# Designing a minibinder against a Brevundimonas HNH endonuclease

Target, an HNH endonuclease sequence from Brevundimonas: MRATCQKCNAAYMRGYLSTMRKTRPAKAILERAKQRARRQGIPYSLRRQDIVLPTRCPVLGLPLIVGEARSDASPSLDRIDPAKGYQPGNVRVICDQANRLKGNRSLGEVLRLSQAGPRCRRSAYAAVAAYMEREALLVEVKQKAAREISPNNPWAVVAEFLERKFREFPIKSNK

Starting binder, 65 residues: MTAEEFKEFLSEQSDGDYDPDDPEEKAAAEMVEEIVDAAYKGVDDDDPEAIAKRRKALRDRLRSL

A model of the two together, with the target as the first chain:
């Protein structure tokens, strides 16, 4: 009869968690957000189907890196409206750097930083402001969809289309 | 281009009820193009004040519909 040593358990758990981050990155993102919500008293009602991992940060355009030690490029979960919880429709997967730049700042505060803040961060703050503004447009579309009574509500389809399109960093069109 | 992408998406969602000449569907497709254009311009904008004003006008229009 053998007791499992604490060092063996810790090494096993580190290996297991590393494998989960590499093979199940959406679950790892949600688990980290759930722990943050618990620590900060923020409501949490997310399920795995409520997030989709993009290839690039939709805010800053840098490729997301999963399954490695945390960095600026690690996926993070943004609460679009910080007055709401981690709930369906209020989250977006973005890079850790963008999430820190946004923080709990208002759009006006982010715009001010993009214009008069530290010179090395102004373009990053401008990208955060653009993200916040397009998410605000999507909120207005969702509200229009909710007001529409028609059984063939095209505005609900617009909201779903934009939700999918805004998961990825915008690519400039030459038109 | 974006409006055409949206019309394909709409056709897939409508279970054969899609009518490309329906005025409401045309208005939705045009609005999608405006929203995406306004969203993408803010990344490289030479006139951020004008872009913010355009985005605000679009939000106000959406609220009034």
């Amino acid at each position: 009869m053998r007791a499992t040593c604490q060092k063996c358990n810790a090494a096993y758990m580190r290996g297991y968690l590393s494998t989960m981050r590499k093979t199940r990155p959406a679950k790892a993102i949600l688990e980290r957000a759930k722990q943050r919500a618990r620590r900060q008293g923020i409501p949490y009602s997310l399920r795995r189907q409520d997030i989709v991992l993009p290839t690039r940060c939709p805010v800053l355009g840098l490729p997301l890196i999963v399954g490695e030690a945390r960095s600026d490029a690690s996926p993070s979960l943004d609460r679009i409206d910080p007055a709401k919880g981690y709930q369906p429709g209020n989250v977006r997967v973005i890079c850790d750097q963008a999430n820190r730049l946004k923080g709990n700042r208002s759009l006006g505060e982010v715009l001010r930083l993009s214009q008069a803040g530290p010179r090395c961060r102004r373009s990053a703050y401008a990208a955060v402001a653009a993200y916040m503004e397009r998410e605000a447009l999507l909120v207005e579309v969702k509200q229009k969809a909710a007001r529409e009574i028609s059984p063939n509500n095209p505005w609900a389809v617009v909201a779903e289309f934009l939700e999918r399109k805004f998961r990825e960093f915008p690519i400039k069109s030459n038109k | 281009m974006t409006a055409e992408e949206f019309k394909e998406f709409l056709s897939e969602q409508s279970d054969g009820d899609y009518d490309p000449d329906d005025p409401e569907e045309k208005a939705a497709a045009e609005m999608v193009e405006e929203i995406v254009d306004a969203a993408y311009k803010g990344v490289d904008d030479d006139d951020p004040e004008a872009i913010a004003k355009r985005r605000k006008a679009l939000r106000d229009r959406l609220r009034s519909l």

The site is mostly helical, with nonpolar residues (L137, W155, V158, F161, L162, F166), charged ones (E133, E140, R164, K165) and a loop containing F169 and P170. Residues numbered above 100 are the target's; the rest are the three-helix binder's.

Every structure and binding effect described here is a computational prediction, not a measurement. Each trial alters the template, meaning the best design so far, and is compared with it.

## Trial 1

I35 in helix 2 packs on L137 and L162, and L62 in helix 3 on E140, V141 and W155. Does the I35D, L62M variant gain or lose predicted affinity?

Result: It loses a great deal, and no reliable pose emerges. Burying aspartate's charge among leucines is probably costly, though L62M may contribute.

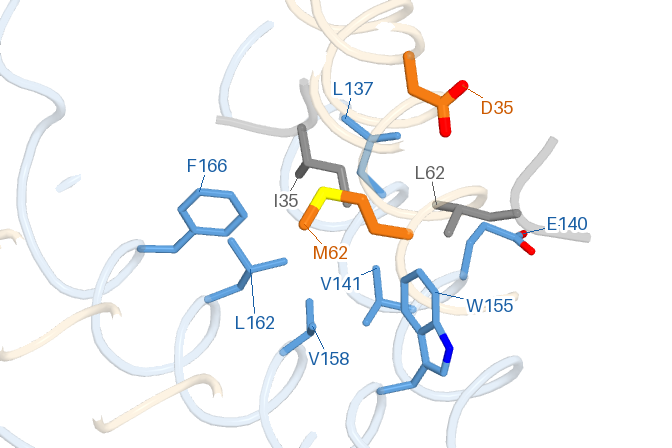
I35D and L62M on the template's pose near L137, W155 and L162, with old side chains gray, new ones orange and target residues blue. Throughout, dashed lines are the polar contacts of just the one model drawn; the text follows the consensus of the predictions, so the two can differ.

## Trial 2

I35 touches L137 and L162, while the terminal L65 rests on W155. Will I35V with L65Y let the modelled binder engage more strongly?

Result: No, less strongly, and its placement is uncertain. Valine may underfill the space by the leucines, or tyrosine may fit poorly beside W155.

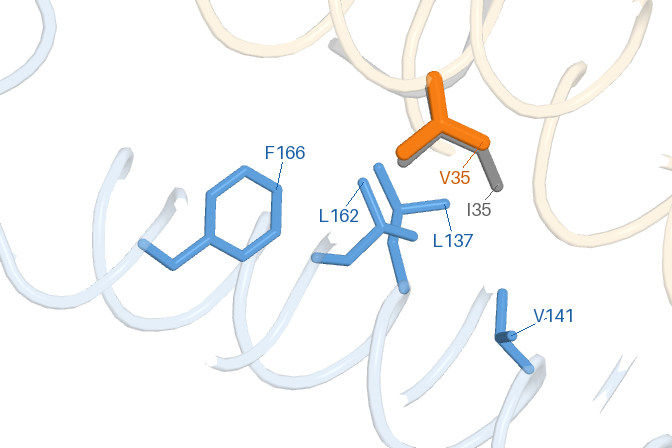
I35V with the target's L137, V141, L162 and F166.

## Trial 3

R59 in helix 3 lies against L137 and E140. Which better describes the R59W variant in the prediction: a stronger binder than the template, or a weaker one?

Result: A much weaker one, with no dependable pose. Arginine offers a flexible stem to L137 and a positive tip near E140, a combination that rigid, neutral tryptophan presumably cannot replace.

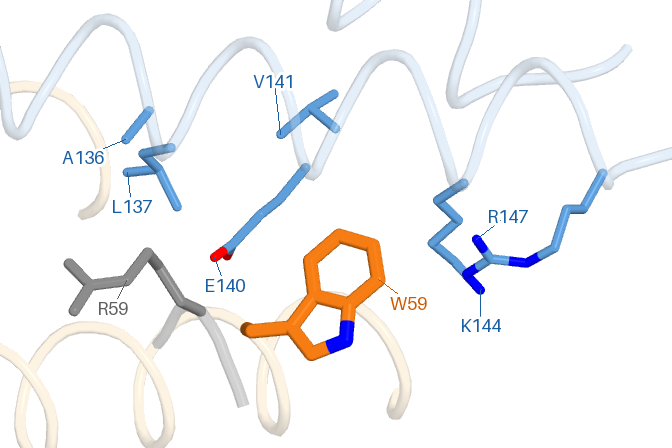
R59W with the target's L137, E140 and K144.

## Trial 4

F6 in helix 1 packs on V157, V158 and F161, and M31 in helix 2 on W155. Is the F6L, M31F variant predicted to bind more strongly than the template?

Result: No, more weakly, and the pose is unresolved. Both changes stay hydrophobic, so shape may matter: one removes a ring beside F161, and the other stiffens a flexible side chain.

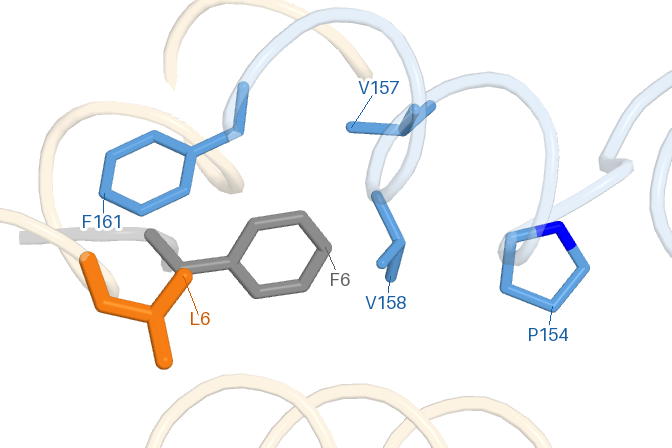
F6L with the target's V157, V158 and F161.

## Trial 5

L10 in helix 1 touches V157, and the loop residue D44 forms a salt bridge with K172. Suppose L10T and D44G are introduced. What happens to predicted binding?

Result: It weakens sharply, leaving no trustworthy pose. Threonine offers less nonpolar surface, while glycine gives up the charge and may loosen the loop. Either could be responsible.

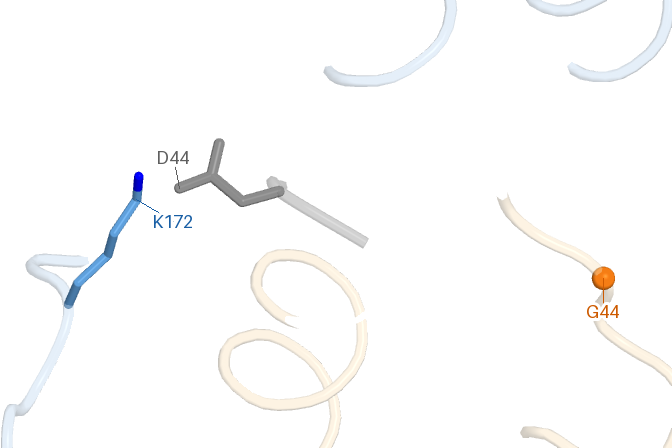
D44G on the template's pose, with the target's K172.

## Trial 6

Q13 in helix 1 has no lasting target contact, while A28 in helix 2 sits against W155. Does the Q13D, A28E variant gain or lose computed affinity?

Result: It loses heavily and cannot be placed with confidence. Glutamate probably suits the nonpolar surroundings of W155 poorly, and aspartate may also destabilize helix 1.

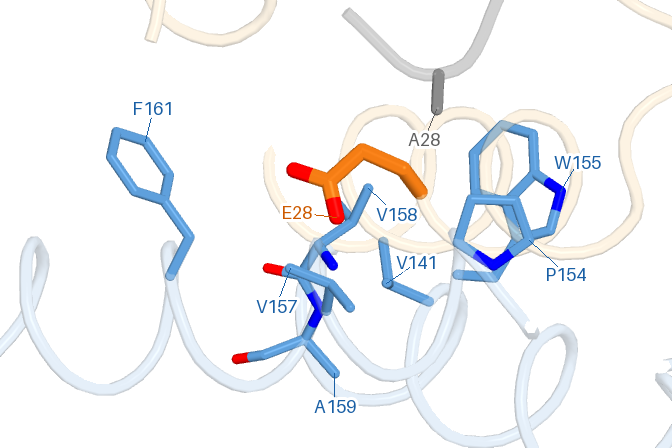
A28E on the template's pose, near P154, W155 and V158.

## Trial 7

V36 in helix 2 packs on K165, and R55 in helix 3 forms a salt bridge with E133. Will V36L with R55F let the modelled binder engage more strongly?

Result: Yes, more strongly, and both changes enter the template. The pose shifts: L36 meets F161, and F55 packs on E133, R134, L137 and F166. P48 reaches A126, while A39 loses its packing on R134 and F166. The added nonpolar contact plausibly outweighs the lost salt bridge, though neither change is tested alone.

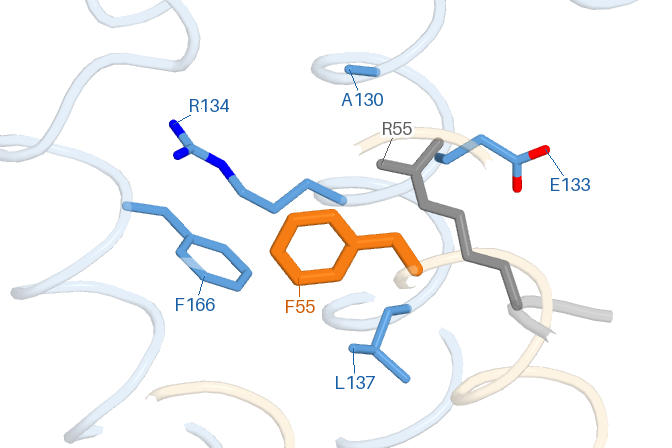
R55F with the target's E133, R134, L137 and F166.

## Trial 8

A28 now touches P154 and W155, and L58 in helix 3 packs on L137. Is the A28M, L58F variant better described as a stronger or a weaker predicted binder?

Result: A far weaker one. F58 keeps L137, but M28 retains only P154, and E24 loses its hydrogen bond to W155. The combined bulk may disturb the fit.

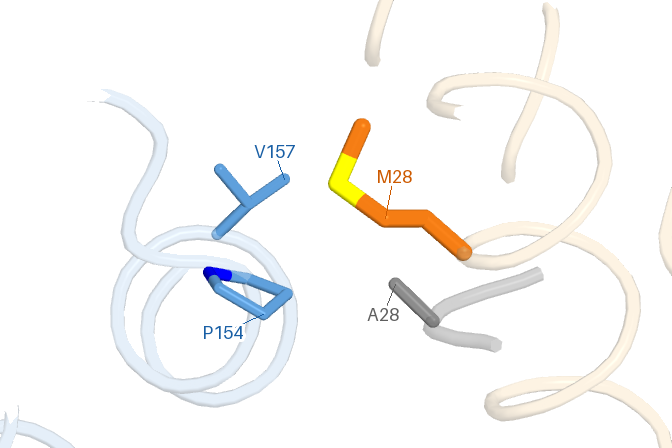
A28M near P154 and V157, with the template laid onto the variant's pose.

## Trial 9

L58 packs on L137. Is the L58H variant expected to bind more strongly than the template?

Result: No, more weakly. H58 only grazes L137, and Y40 loses contact with F169. A polar ring is probably a poorer partner for the target's leucine than an aliphatic side chain.

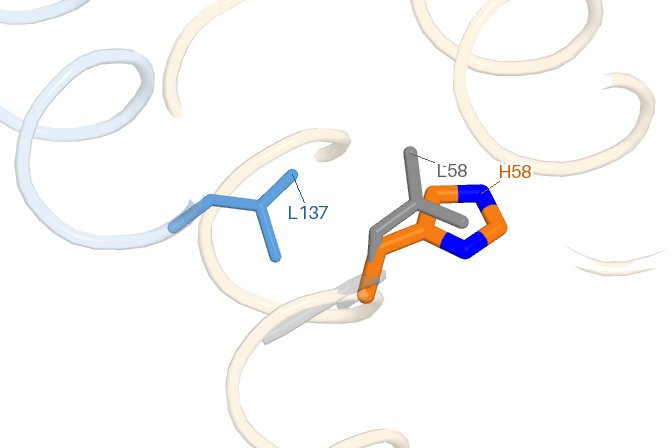
L58H with the target's L137.

## Trial 10

D44 now only brushes K175, and L58 rests on L137. Suppose D44E and L58I are introduced. What happens to predicted binding?

Result: It changes little, and the template stays. E44 finds no steady partner, while I58 keeps the L137 contact. Isoleucine seems to preserve the aliphatic character that suits this position.

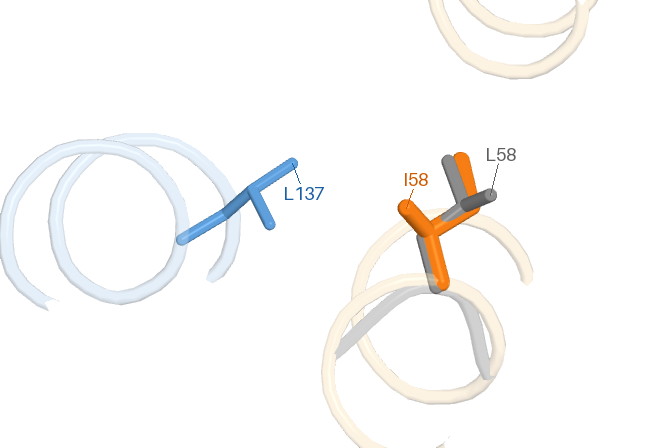
L58I with the target's L137.

## Trial 11

K56 in helix 3 packs against E133. Does the K56R variant gain or lose predicted affinity?

Result: It gains, and K56R joins the template. R56 forms a salt bridge with E133, and R59 gains packing on E140, although Y40 leaves F169. Arginine's longer reach and broad charged group probably pair better with the glutamate.

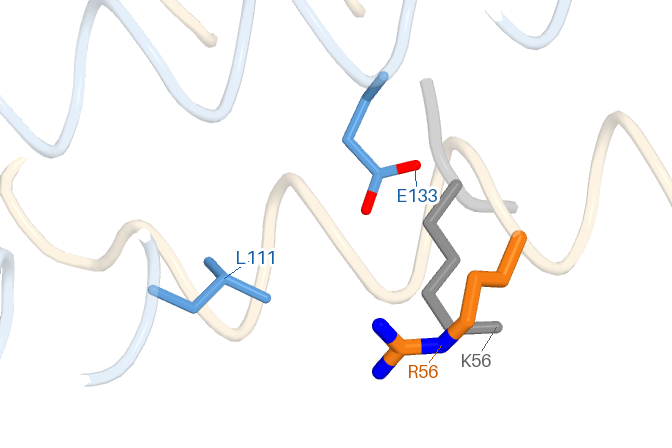
K56R with the target's L111 and E133.

## Trial 12

In helix 3, R59 forms a salt bridge with E133 and packs on L137 and E140, while R63 pairs with E140. Will R59F with R63Y let the modelled binder engage more strongly?

Result: No, much less strongly, and no convincing pose remains. The rings take positive charge away from the target's glutamates, a likely cost consistent with R59W.

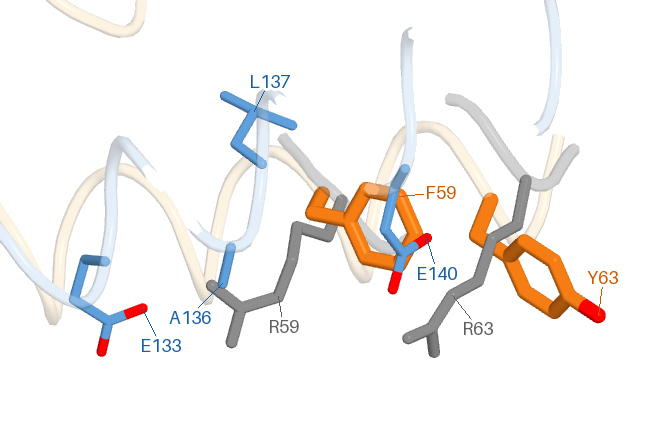
R59F and R63Y on the template's pose, near E133, L137 and E140.

## Trial 13

E24 in helix 2 packs on P154 and W155, hydrogen-bonds to W155, and lies near the like-charged E148. Does the prediction make E24D a stronger binder or a weaker one?

Result: A weaker one. D24 loses the packing and the hydrogen bond but stays near E148. The shorter side chain apparently keeps the repulsion without reaching the useful partners.

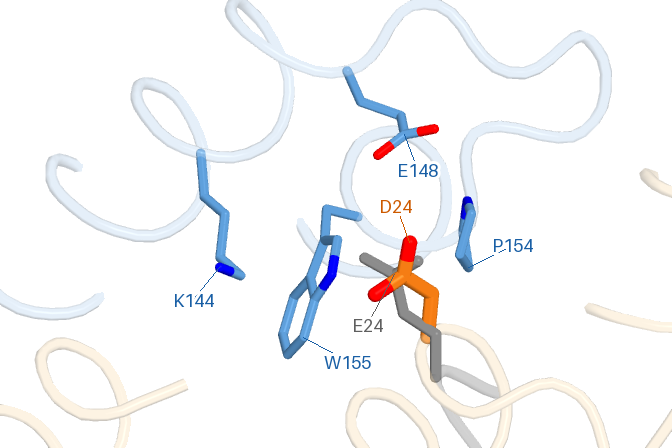
E24D with the target's E148, P154 and W155.

## Trial 14

Y40 in helix 2 packs on I171 and K172, and P48 in helix 3 on S114 and A126. Is the Y40M, P48V variant predicted to bind more strongly than the template?

Result: No, far more weakly, with its position on the target uncertain. Losing the ring against the target's loop could matter, as could losing a proline that may shape the start of helix 3.

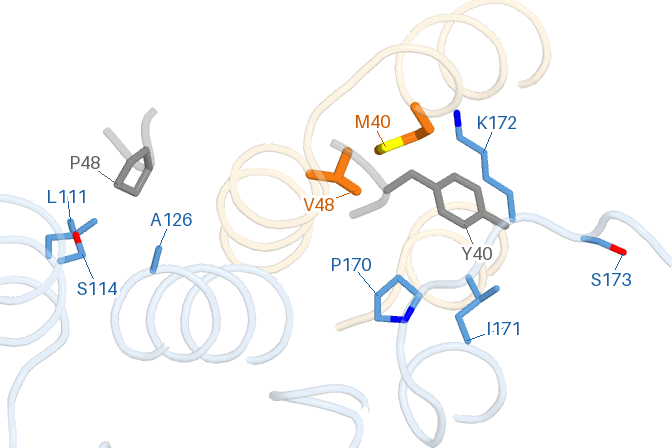
Y40M and P48V on the template's pose, near S114, A126, I171 and K172.

## Trial 15

In helix 2, A28 touches W155, and A39 makes only slight contact with R134 and P170. Suppose A28M and A39Y are introduced. What happens to predicted binding?

Result: It stays about the same, so neither change is kept. M28 packs on P154, W155 and V158. Y39 packs on R134, K165, F166 and P170 and hydrogen-bonds to the backbone of K165 and E168. Losing the E24–W155 hydrogen bond and L58–L137 packing may offset these gains. Evidently A28M is tolerable with some partners, despite trial 8.

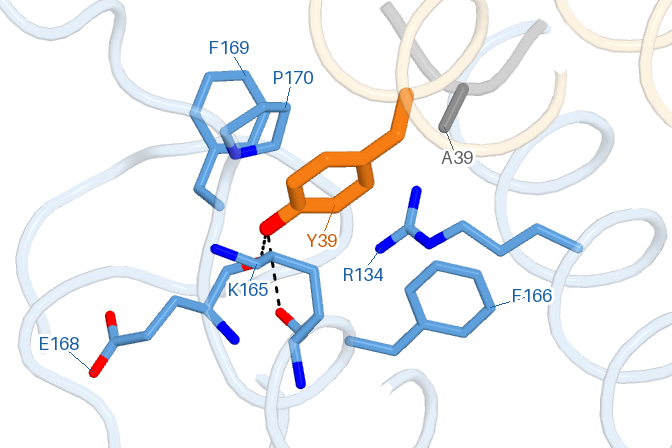
A39Y with the target's R134, K165, F166 and P170.

## Trial 16

The loop residue V43 packs on F169 and P170, while E49 in helix 3 skims L111 and Q115. Does the V43A, E49L variant gain or lose computed affinity?

Result: Neither; it is about level, and the template stays. L49 packs on A126, but A43 only grazes P170 and K172, and the L58–L137 and R59–E140 packing is lost. Gains and losses may cancel.

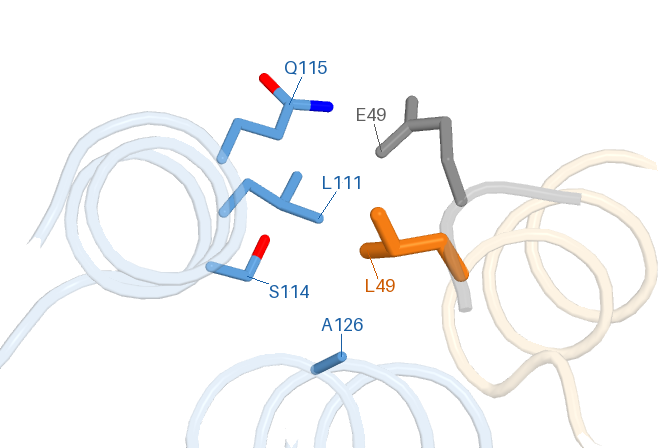
E49L near L111, Q115 and A126, with the template laid onto the variant's pose.

## Trial 17

T2 in helix 1 lightly touches F161, and the loop residue D45 has no steady target contact. Will T2V with D45R let the modelled binder engage more strongly?

Result: Yes, more strongly, and both changes are kept. V2 has no lasting contact, but R45 packs on F169 and hydrogen-bonds to the backbone of P170 and I171. E12 gains a salt bridge with R164, while F9 and L10 leave V157. Arginine's reach into the target's loop is a plausible explanation, although T2V may contribute.

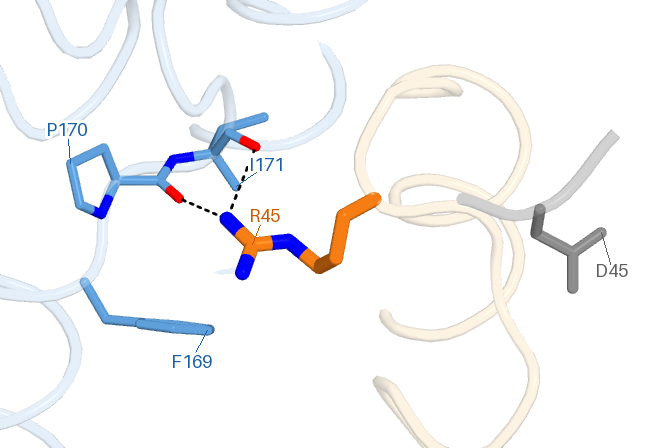
D45R near F169, P170 and I171, with the template laid onto the variant's pose.

## What this target wants from a binder

The best design carries T2V, V36L, D45R, R55F and K56R. It is predicted to bind far better than the start, with a confidently modelled interface.

Final binder: MVAEEFKEFLSEQSDGDYDPDDPEEKAAAEMVEEILDAAYKGVDRDDPEAIAKRFRALRDRLRSL

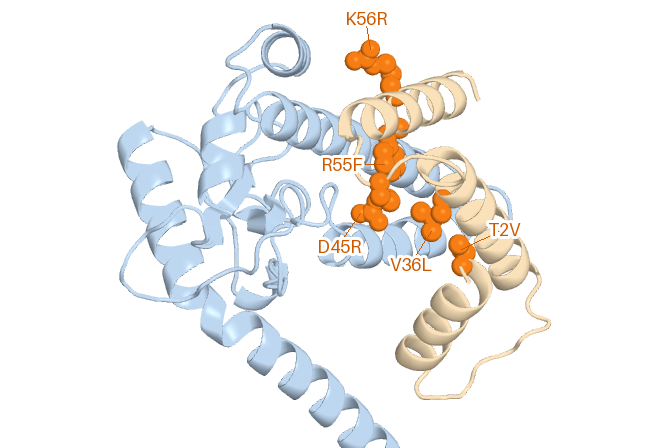
The whole final complex, with the target pale blue, the binder pale orange and side chains that differ from the start as orange spheres.

The predictions favor a nonpolar center. Binder residues F6 and F9 cover F161, the small A28 and flexible M31 sit by P154, and V32 and I35 meet V158 and L162. Aromatic F55 reaches L137 and F166, and aliphatic L58 and L62 also pack on L137. Isoleucine appears acceptable at 58.

Around that center, they favor long polar side chains: arginines at 56, 59 and 63 facing E133 and E140, glutamates at 5 and 12 facing K165 and R164, and Y40 and R45 against the target's loop. Glutamate is preferred to aspartate at 24, although its contacts are absent from the final model.

They disfavor rings in place of R59, histidine at 58, and variants with acids at 28 or 35. Extra contacts bring no predicted gain in the variants that also give up existing ones. Many of these preferences come from paired changes, so the evidence is most direct at positions 24, 56, 58 and 59.